The surface this nanobody covers is mostly helical, with hydrophobic side chains set among charged ones. It belongs to a bacterial protein containing a transcriptional coactivator p15 (PC4) C-terminal domain.

Target sequence: MAESQEFKPLAMVGTLSTSDTSELRFYVDEYRGYPYASIRTFVSRENYSGPTKAGITMNPEVLTKVIETLEQLPPEPQASEDQELARIPRKTGLELVVRITLYRDSTGVDMREWVDDGTYKGWSKRGVRIPYGDLKKSLEYLAEMLALLREKSKSARAGTAPQAKPAASPEKKPRGRKASGEAPSEKAG

Starting nanobody: EVQLVESGGGVVQPGRSLRLSCAASGFLIFLYSMHWVRQAPGKGLEWIGNIFVKGETKYNPSLKSLVTISRDDSTNTLYLQMNSLRAEDTAIYYCAKDREPAGPSPDMADLDYWGKGTLVTVSS

This is the structural model for those sequences.
Amino acid sequence: MAESQEFKPLAMVGTLSTSDTSELRFYVDEYRGYPYASIRTFVSRENYSGPTKAGITMNPEVLTKVIETLEQLPPEPQASEDQELARIPRKTGLELVVRITLYRDSTGVDMREWVDDGTYKGWSKRGVRIPYGDLKKSLEYLAEMLALLREKSKSARAGTAPQAKPAASPEKKPRGRKASGEAPSEKAG
Amino acid sequence: EVQLVESGGGVVQPGRSLRLSCAASGFLIFLYSMHWVRQAPGKGLEWIGNIFVKGETKYNPSLKSLVTISRDDSTNTLYLQMNSLRAEDTAIYYCAKDREPAGPSPDMADLDYWGKGTLVTVSS
């Protein structure tokens, strides 16, 4: 009676169908107390139903950059050739690369790991491609995942030692902003 | 490229209601925490409230019963409904955007873009 592996994320945010037998799943999960966002291809076929290796994971910093990159795209595709949009460092020898790709007359957003670890240099199988027509829905899911990560990261950090603060950045120049001395801050939900 | 344009201000009698709009362009409003802030003549900035990415709202406790924040993602527009207006509600009303997508943004220092404001004058 061993029920083996089950997919049980911390939060299932949404899905996008990619075929009759496959879908992208957008979810938040946890590894050793650290929450992360994931987009991953899941298949449902006669001999196998479950996750595939085609997926990416993102911490809050990476996910923020992905959202900011994709937000700048027009609602309708305009690229006439493949186009790199961003290259987001993960760790030494590993980058998440965000691209517009044209494939079989279809425009999509490809998010894929690039490896340069001294023994291998090239694309990883860890990646996903989102059809351009699903971009707005994907942004909705991505933003919801980021909100969940920020909420869960606060809980995790409250249970760990404090970190040194980074140096303050220069303030941006908002229009109409007059003075500091604001209403008290309250935790956002 | 990012722009926030408030509208709906004007002169209104005490006790009346007023709805302000904030049209956003250059970004998608549903990706950010969005805020309303006001400044009465000769006073500092007063935070009114915000709406989070998931649609939940939070308000300044002193204004909670008088205001409602909403948004329309299809028109990229933020709204402030104000009821039972009083002379002390006379102010310039601003909408503002959190710096980061999905920010928890309780701090006005995290608001990177502001509109020019719309004046509301409550007088007999």

All structures and binding outcomes here are computed, and none has been checked by experiment. Residues are numbered sequentially along each chain, without an antibody numbering scheme.

At the start, the binder's CDR1 loop spans target residues I67, E71, K136, L139 and E140. CDR2 meets the target's A143 and E144, while CDR3 reaches from T64 across to R150. Each variant is built on the working design, the best so far, and compared with it.

What happens with K58N/P101L, in CDR2 and CDR3? Predicted binding is far weaker, so the starting design stays. The binder's P101 rests against target T64, I67 and E68, and its backbone hydrogen-bonds to R150, whereas K58 has no consistent partner. The variant cannot be placed reliably on the target. Position 101 is the likelier cause, though the two replacements are not tested separately.

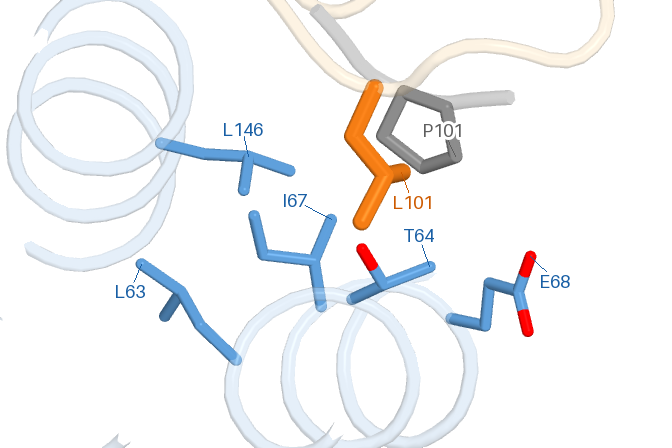
P101L is laid onto the earlier pose, with the old side chain gray, the new one orange, and target residues including T64, I67 and E68 blue. In every panel, a dashed line is a polar contact in that particular model; only those that persist from model to model count as bonds in the text.

How does Y32R/V53Y, in CDR1 and CDR2, fare? It scores above the start and becomes the working design. Arginine at binder position 32 trades tyrosine's hydrogen bond and packing with target E71 for a salt bridge. At 53, valine touches only target A143, while tyrosine extends to A147 and hydrogen-bonds to E144. Small alanines plausibly leave room for a ring to lie along the helix.

As the pose shifts, the binder's G26 backbone hydrogen-bonds to target Q72, and its K54 and framework D73 form salt bridges with E144 and K136, respectively. Binder L31 loses touch with I67, and P101 with E68.

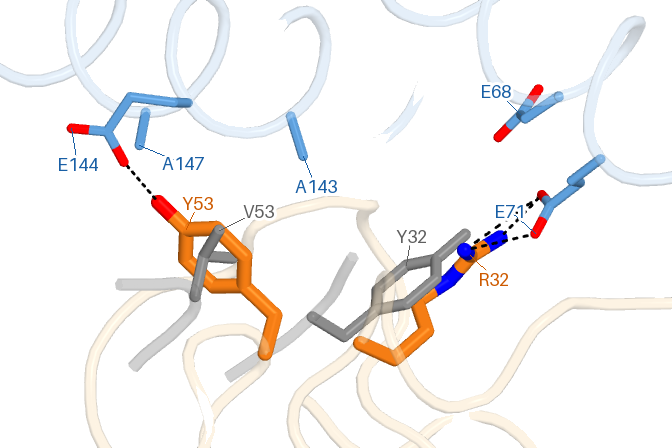
Y32R/V53Y is shown with target E68, E71, A143, E144 and A147.

What about Y59F/P101N, in CDR2 and CDR3? This variant scores below the working design and is dropped. Neither residue at binder position 59 engages the target consistently. Asparagine at 101 gives up proline's contacts with target T64, I67 and R150, perhaps because a polar amide suits the surface around I67 poorly. The binder's A102 also loses A143 and its backbone bond to R150, and F30 leaves L139.

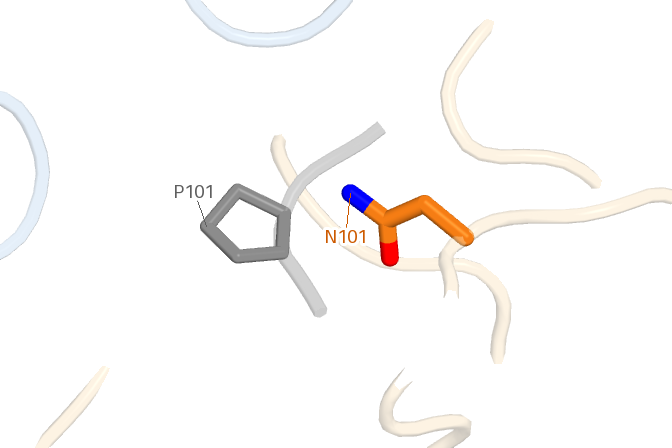
P101N is shown with the old binder laid onto the new pose and no target residue near enough to draw.

Where does F30W/R99E/Y113M land? Predicted binding is weaker, and the working design stands. In CDR1, tryptophan covers the same target residues as phenylalanine, K136, L139 and E140, but the binder's neighboring L31 loses L139. The larger ring may crowd it. CDR3 positions 99 and 113 lack stable target contacts before and after, though they could affect the loop's shape.

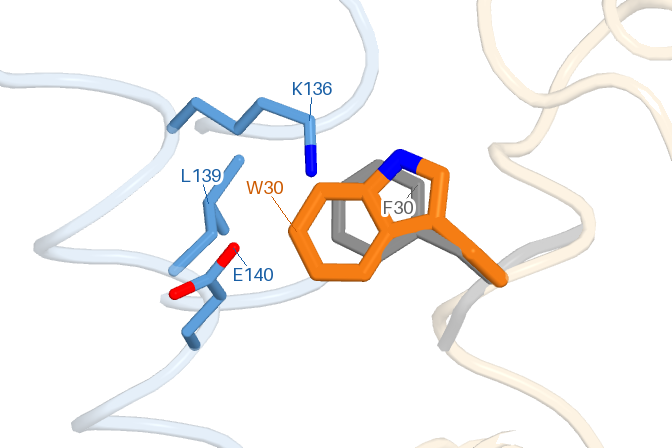
F30W appears beside target K136, L139 and E140, with the old binder laid onto the new pose.

How does CDR1 respond to G26S/L28I? The variant scores far below the working design and is set aside. Binder G26 and L28 make backbone hydrogen bonds to target Q72 and E71, respectively, and the leucine also leans on E71. No dependable pose emerges after the replacements. Losing glycine's flexibility or adding a branch close to the backbone might distort this stretch.

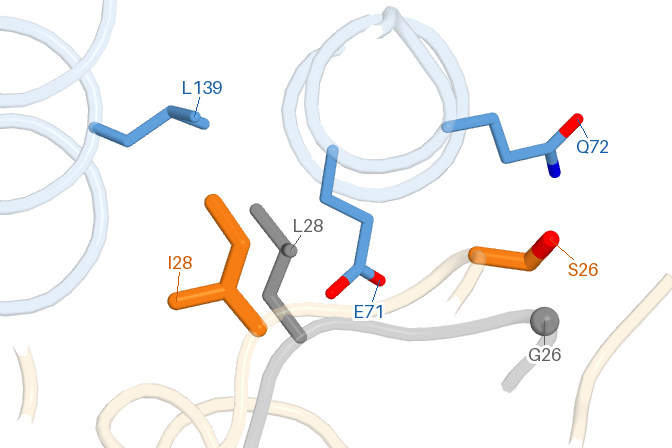
G26S/L28I is shown with target E71, Q72 and L139.

What does Y53V/M108I/A109G do? It makes predicted binding much weaker, and nothing is kept. It removes the tyrosine lying along target A143, E144 and A147. In CDR3, it also replaces M108, which touches target A179, and A109, which has no regular partner. The new pose is too uncertain to interpret. Losing the ring probably costs something, but the starting design docks with valine, so that may not be the whole explanation.

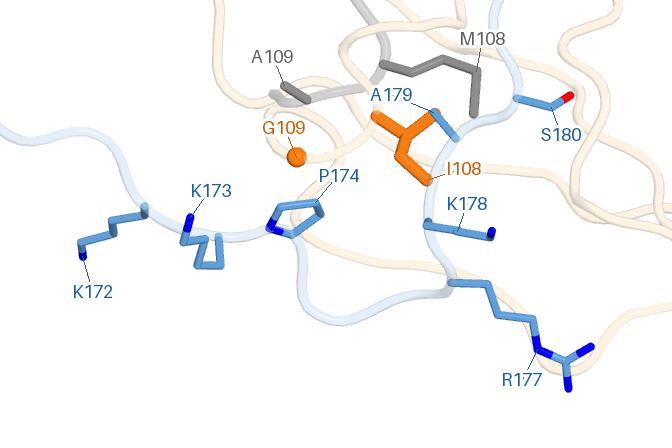
M108I/A109G is laid onto the earlier pose near target residues including R177, K178 and A179.

And K54R/E100T? Predicted binding is far weaker, so both replacements are discarded. Arginine at CDR2 position 54 preserves the salt bridge to target E144. In CDR3, however, E100's salt bridge to target R150 gives way to a glancing contact from the short, neutral threonine, which seems the likelier problem. In the shifted pose, binder Y53 loses A143, and P101 exchanges T64 for L146.

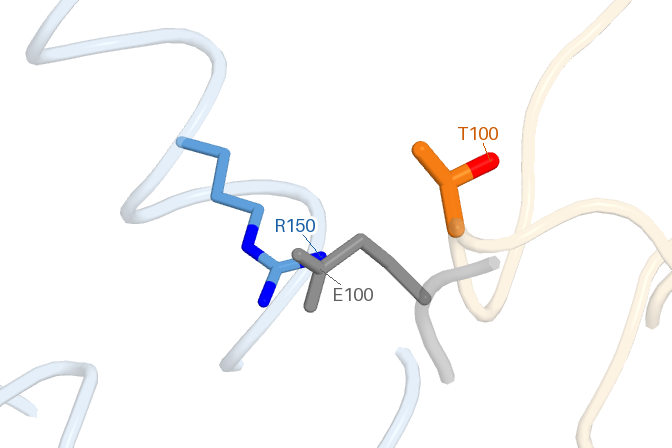
E100T is shown with target R150, the old binder laid onto the new pose.

What comes of R32Y/P104L/P106T? Predicted binding is stronger, and all three replacements carry forward. The restored CDR1 tyrosine presses against target E71 and hydrogen-bonds to it in place of the salt bridge, while binder Y53 adds packing against E144. In CDR3, P106 only grazes target P184 and S185, and neither L104 nor T106 finds a lasting partner. Removing prolines may let the loop settle differently. The result also suggests that the earlier gain owes more to Y53 than to R32.

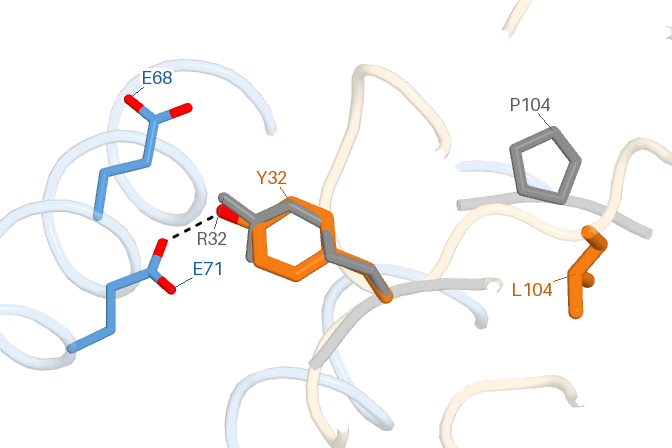
R32Y/P104L appears with target E68 and E71, the old binder laid onto the new pose.

What is the effect of G103S alone? It scores above the working design and takes its place. Glycine and serine at this CDR3 position both merely brush target R150, so direct contacts do not explain the gain. The binder adopts a different pose, possibly because serine restricts the loop's backbone.

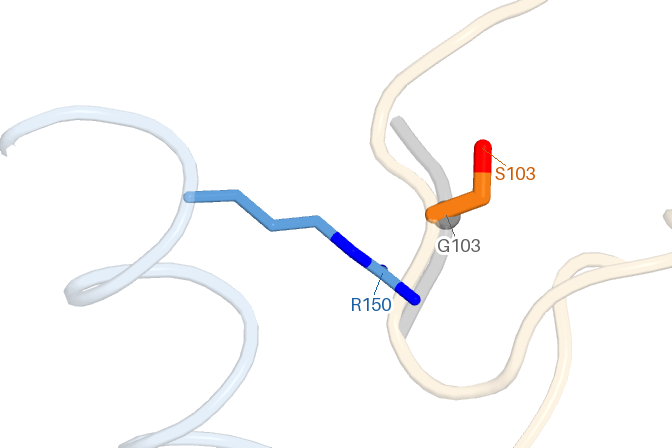
G103S is shown near target R150, with the old binder laid onto the new pose.

How does Y53P/L104R/T106P compare? It scores far below the working design and goes no further. Proline at binder position 53 keeps none of tyrosine's contacts with target A143, E144 and A147, a plausible source of the drop. In CDR3, R104 and P106 gain only faint contacts with the target's C-terminal tail. Binder K54 also stops packing against E144, and P101 moves from T64 and I67 to L146.

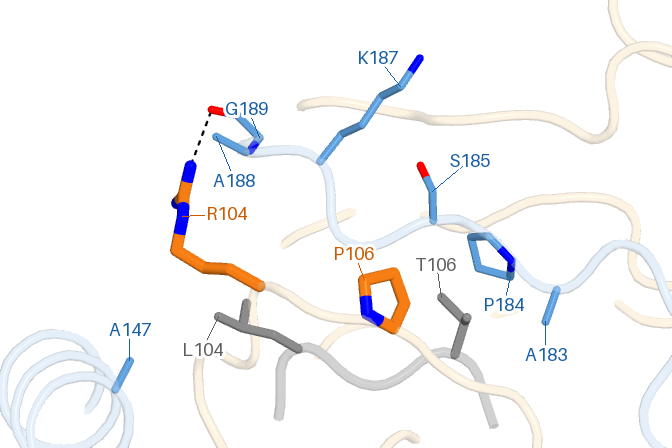
L104R/T106P is shown with target residues including P184, K187, A188 and G189.

What follows from K54T/P101A? Predicted binding is much weaker, leaving the working design unchanged. Threonine at binder position 54 loses lysine's packing and salt bridge with target E144. Alanine at 101 retains the backbone bond to target R150 but no longer sits against T64 and I67, and the binder docks differently. Either the missing charge or the smaller nonpolar surface could be responsible.

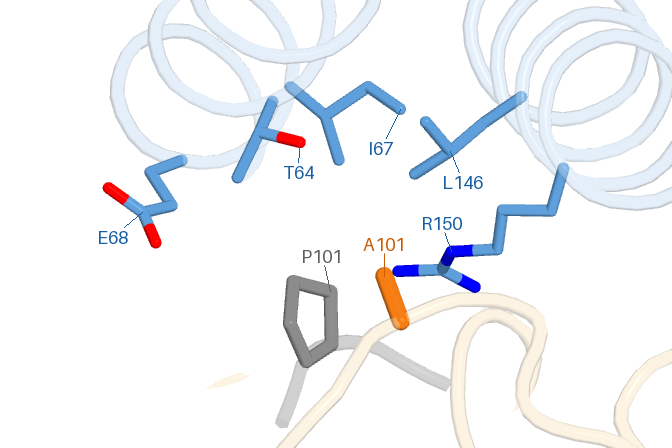
P101A appears with target T64, I67, E68, L146 and R150.

How does CDR3 take L104R/M108L? The variant scores below the working design and is not kept. Neither original residue has a persistent target contact at this stage. Afterward, R104 just skims target A188 and G189, and L108 remains unengaged. The pose shifts, but the contacts offer no clear reason for the decline.

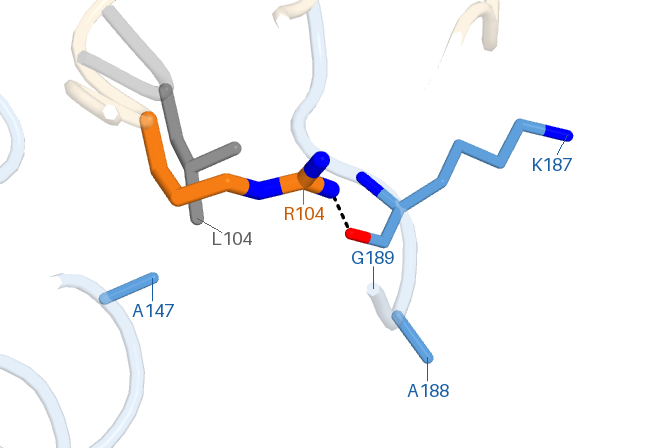
L104R is shown with target A147, K187, A188 and G189.

What about L28Q/R99S/Y113F? Predicted binding is far weaker, so the working design stays. In CDR1, glutamine keeps leucine's packing and backbone bond with target E71 and adds a hydrogen bond to that residue's backbone. In CDR3, position 99 still has no stable partner, while F113 gains contact with target loop residues G176 and R177. These additions do not explain the drop, and they show that extra contacts need not improve a prediction.

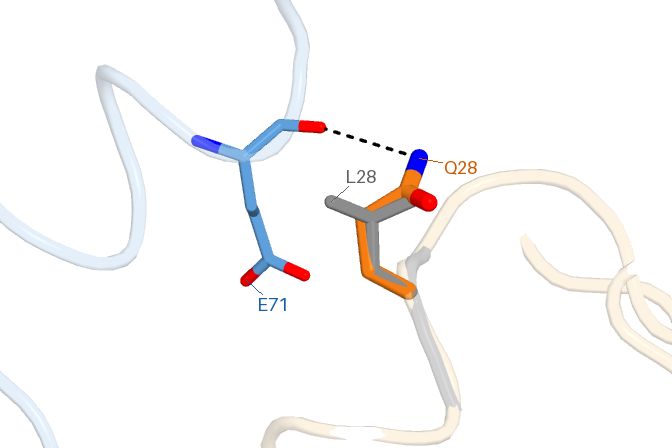
L28Q appears beside target E71, with the old binder laid onto the new pose.

Where does K58S/P101I land? It scores above the working design, and both replacements are kept. Binder position 58 again has no consistent target contact. Isoleucine at 101 preserves the backbone bond to target R150 and the contact with I67, while trading T64 for L146. Bridging two hydrophobic side chains plausibly helps. Since the earlier leucine variant fares so differently, hydrophobicity alone seems insufficient: shape, the residue at 58 or the intervening replacements may matter.

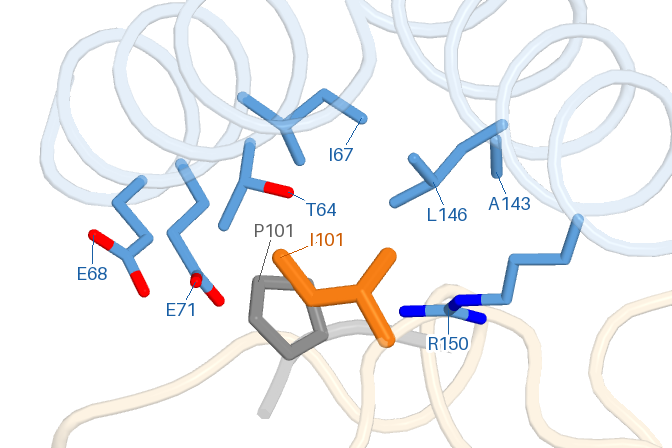
P101I is shown among target residues including T64, I67, L146 and R150.

What happens with G26R/L28F/Y53E? Predicted binding is much weaker, and the variant is dropped. Bulkier residues replace the CDR1 pair whose backbones bond to target Q72 and E71, while glutamate replaces the CDR2 ring beside target E144. Crowding and charge repulsion are reasonable guesses, but there is no trustworthy pose to check them against.

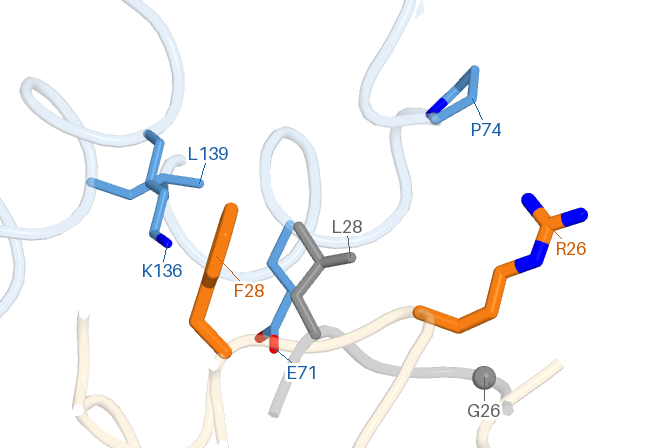
G26R/L28F is shown with target E71, P74, K136 and L139.

The best design overall is the K58S/P101I variant, which differs from the start by V53Y/K58S/P101I/G103S/P104L/P106T. It scores far above the start, and its interface is predicted with confidence.

Final sequence: EVQLVESGGGVVQPGRSLRLSCAASGFLIFLYSMHWVRQAPGKGLEWIGNIFYKGETSYNPSLKSLVTISRDDSTNTLYLQMNSLRAEDTAIYYCAKDREIASLSTDMADLDYWGKGTLVTVSS

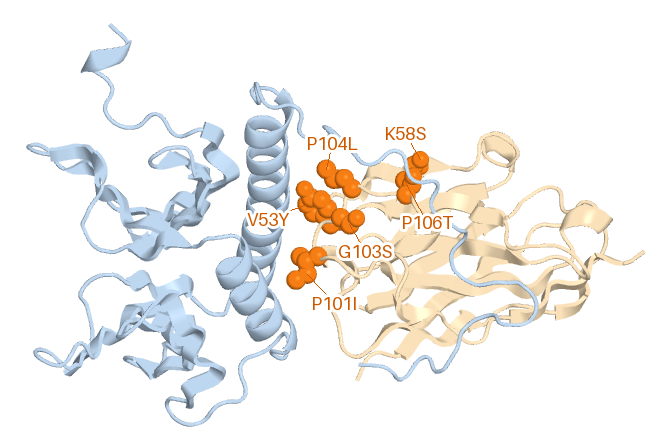
The final complex shows the target in pale blue and the binder in pale orange, with side chains that differ from the start as orange spheres.

For this target, the predictions favor nonpolar packing along the helices, flanked by matched charges. In CDR1, that means G26 and L28 bonding through their backbones to target Q72 and E71, F30 and L31 covering L139, and Y32 meeting E71. They favor tyrosine at binder position 53 over target A143, E144 and A147, isoleucine at 101 between target I67 and L146, and serine over glycine at 103. Binder K54, D73 and E100 supply opposite charges for target E144, K136 and R150, respectively.

Variants score lower when they alter binder G26 or L28, enlarge F30, remove the ring at 53, neutralize 54 or 100, or put alanine, asparagine or leucine at 101. Each of those replacements comes with others, so treat them as likely things to avoid.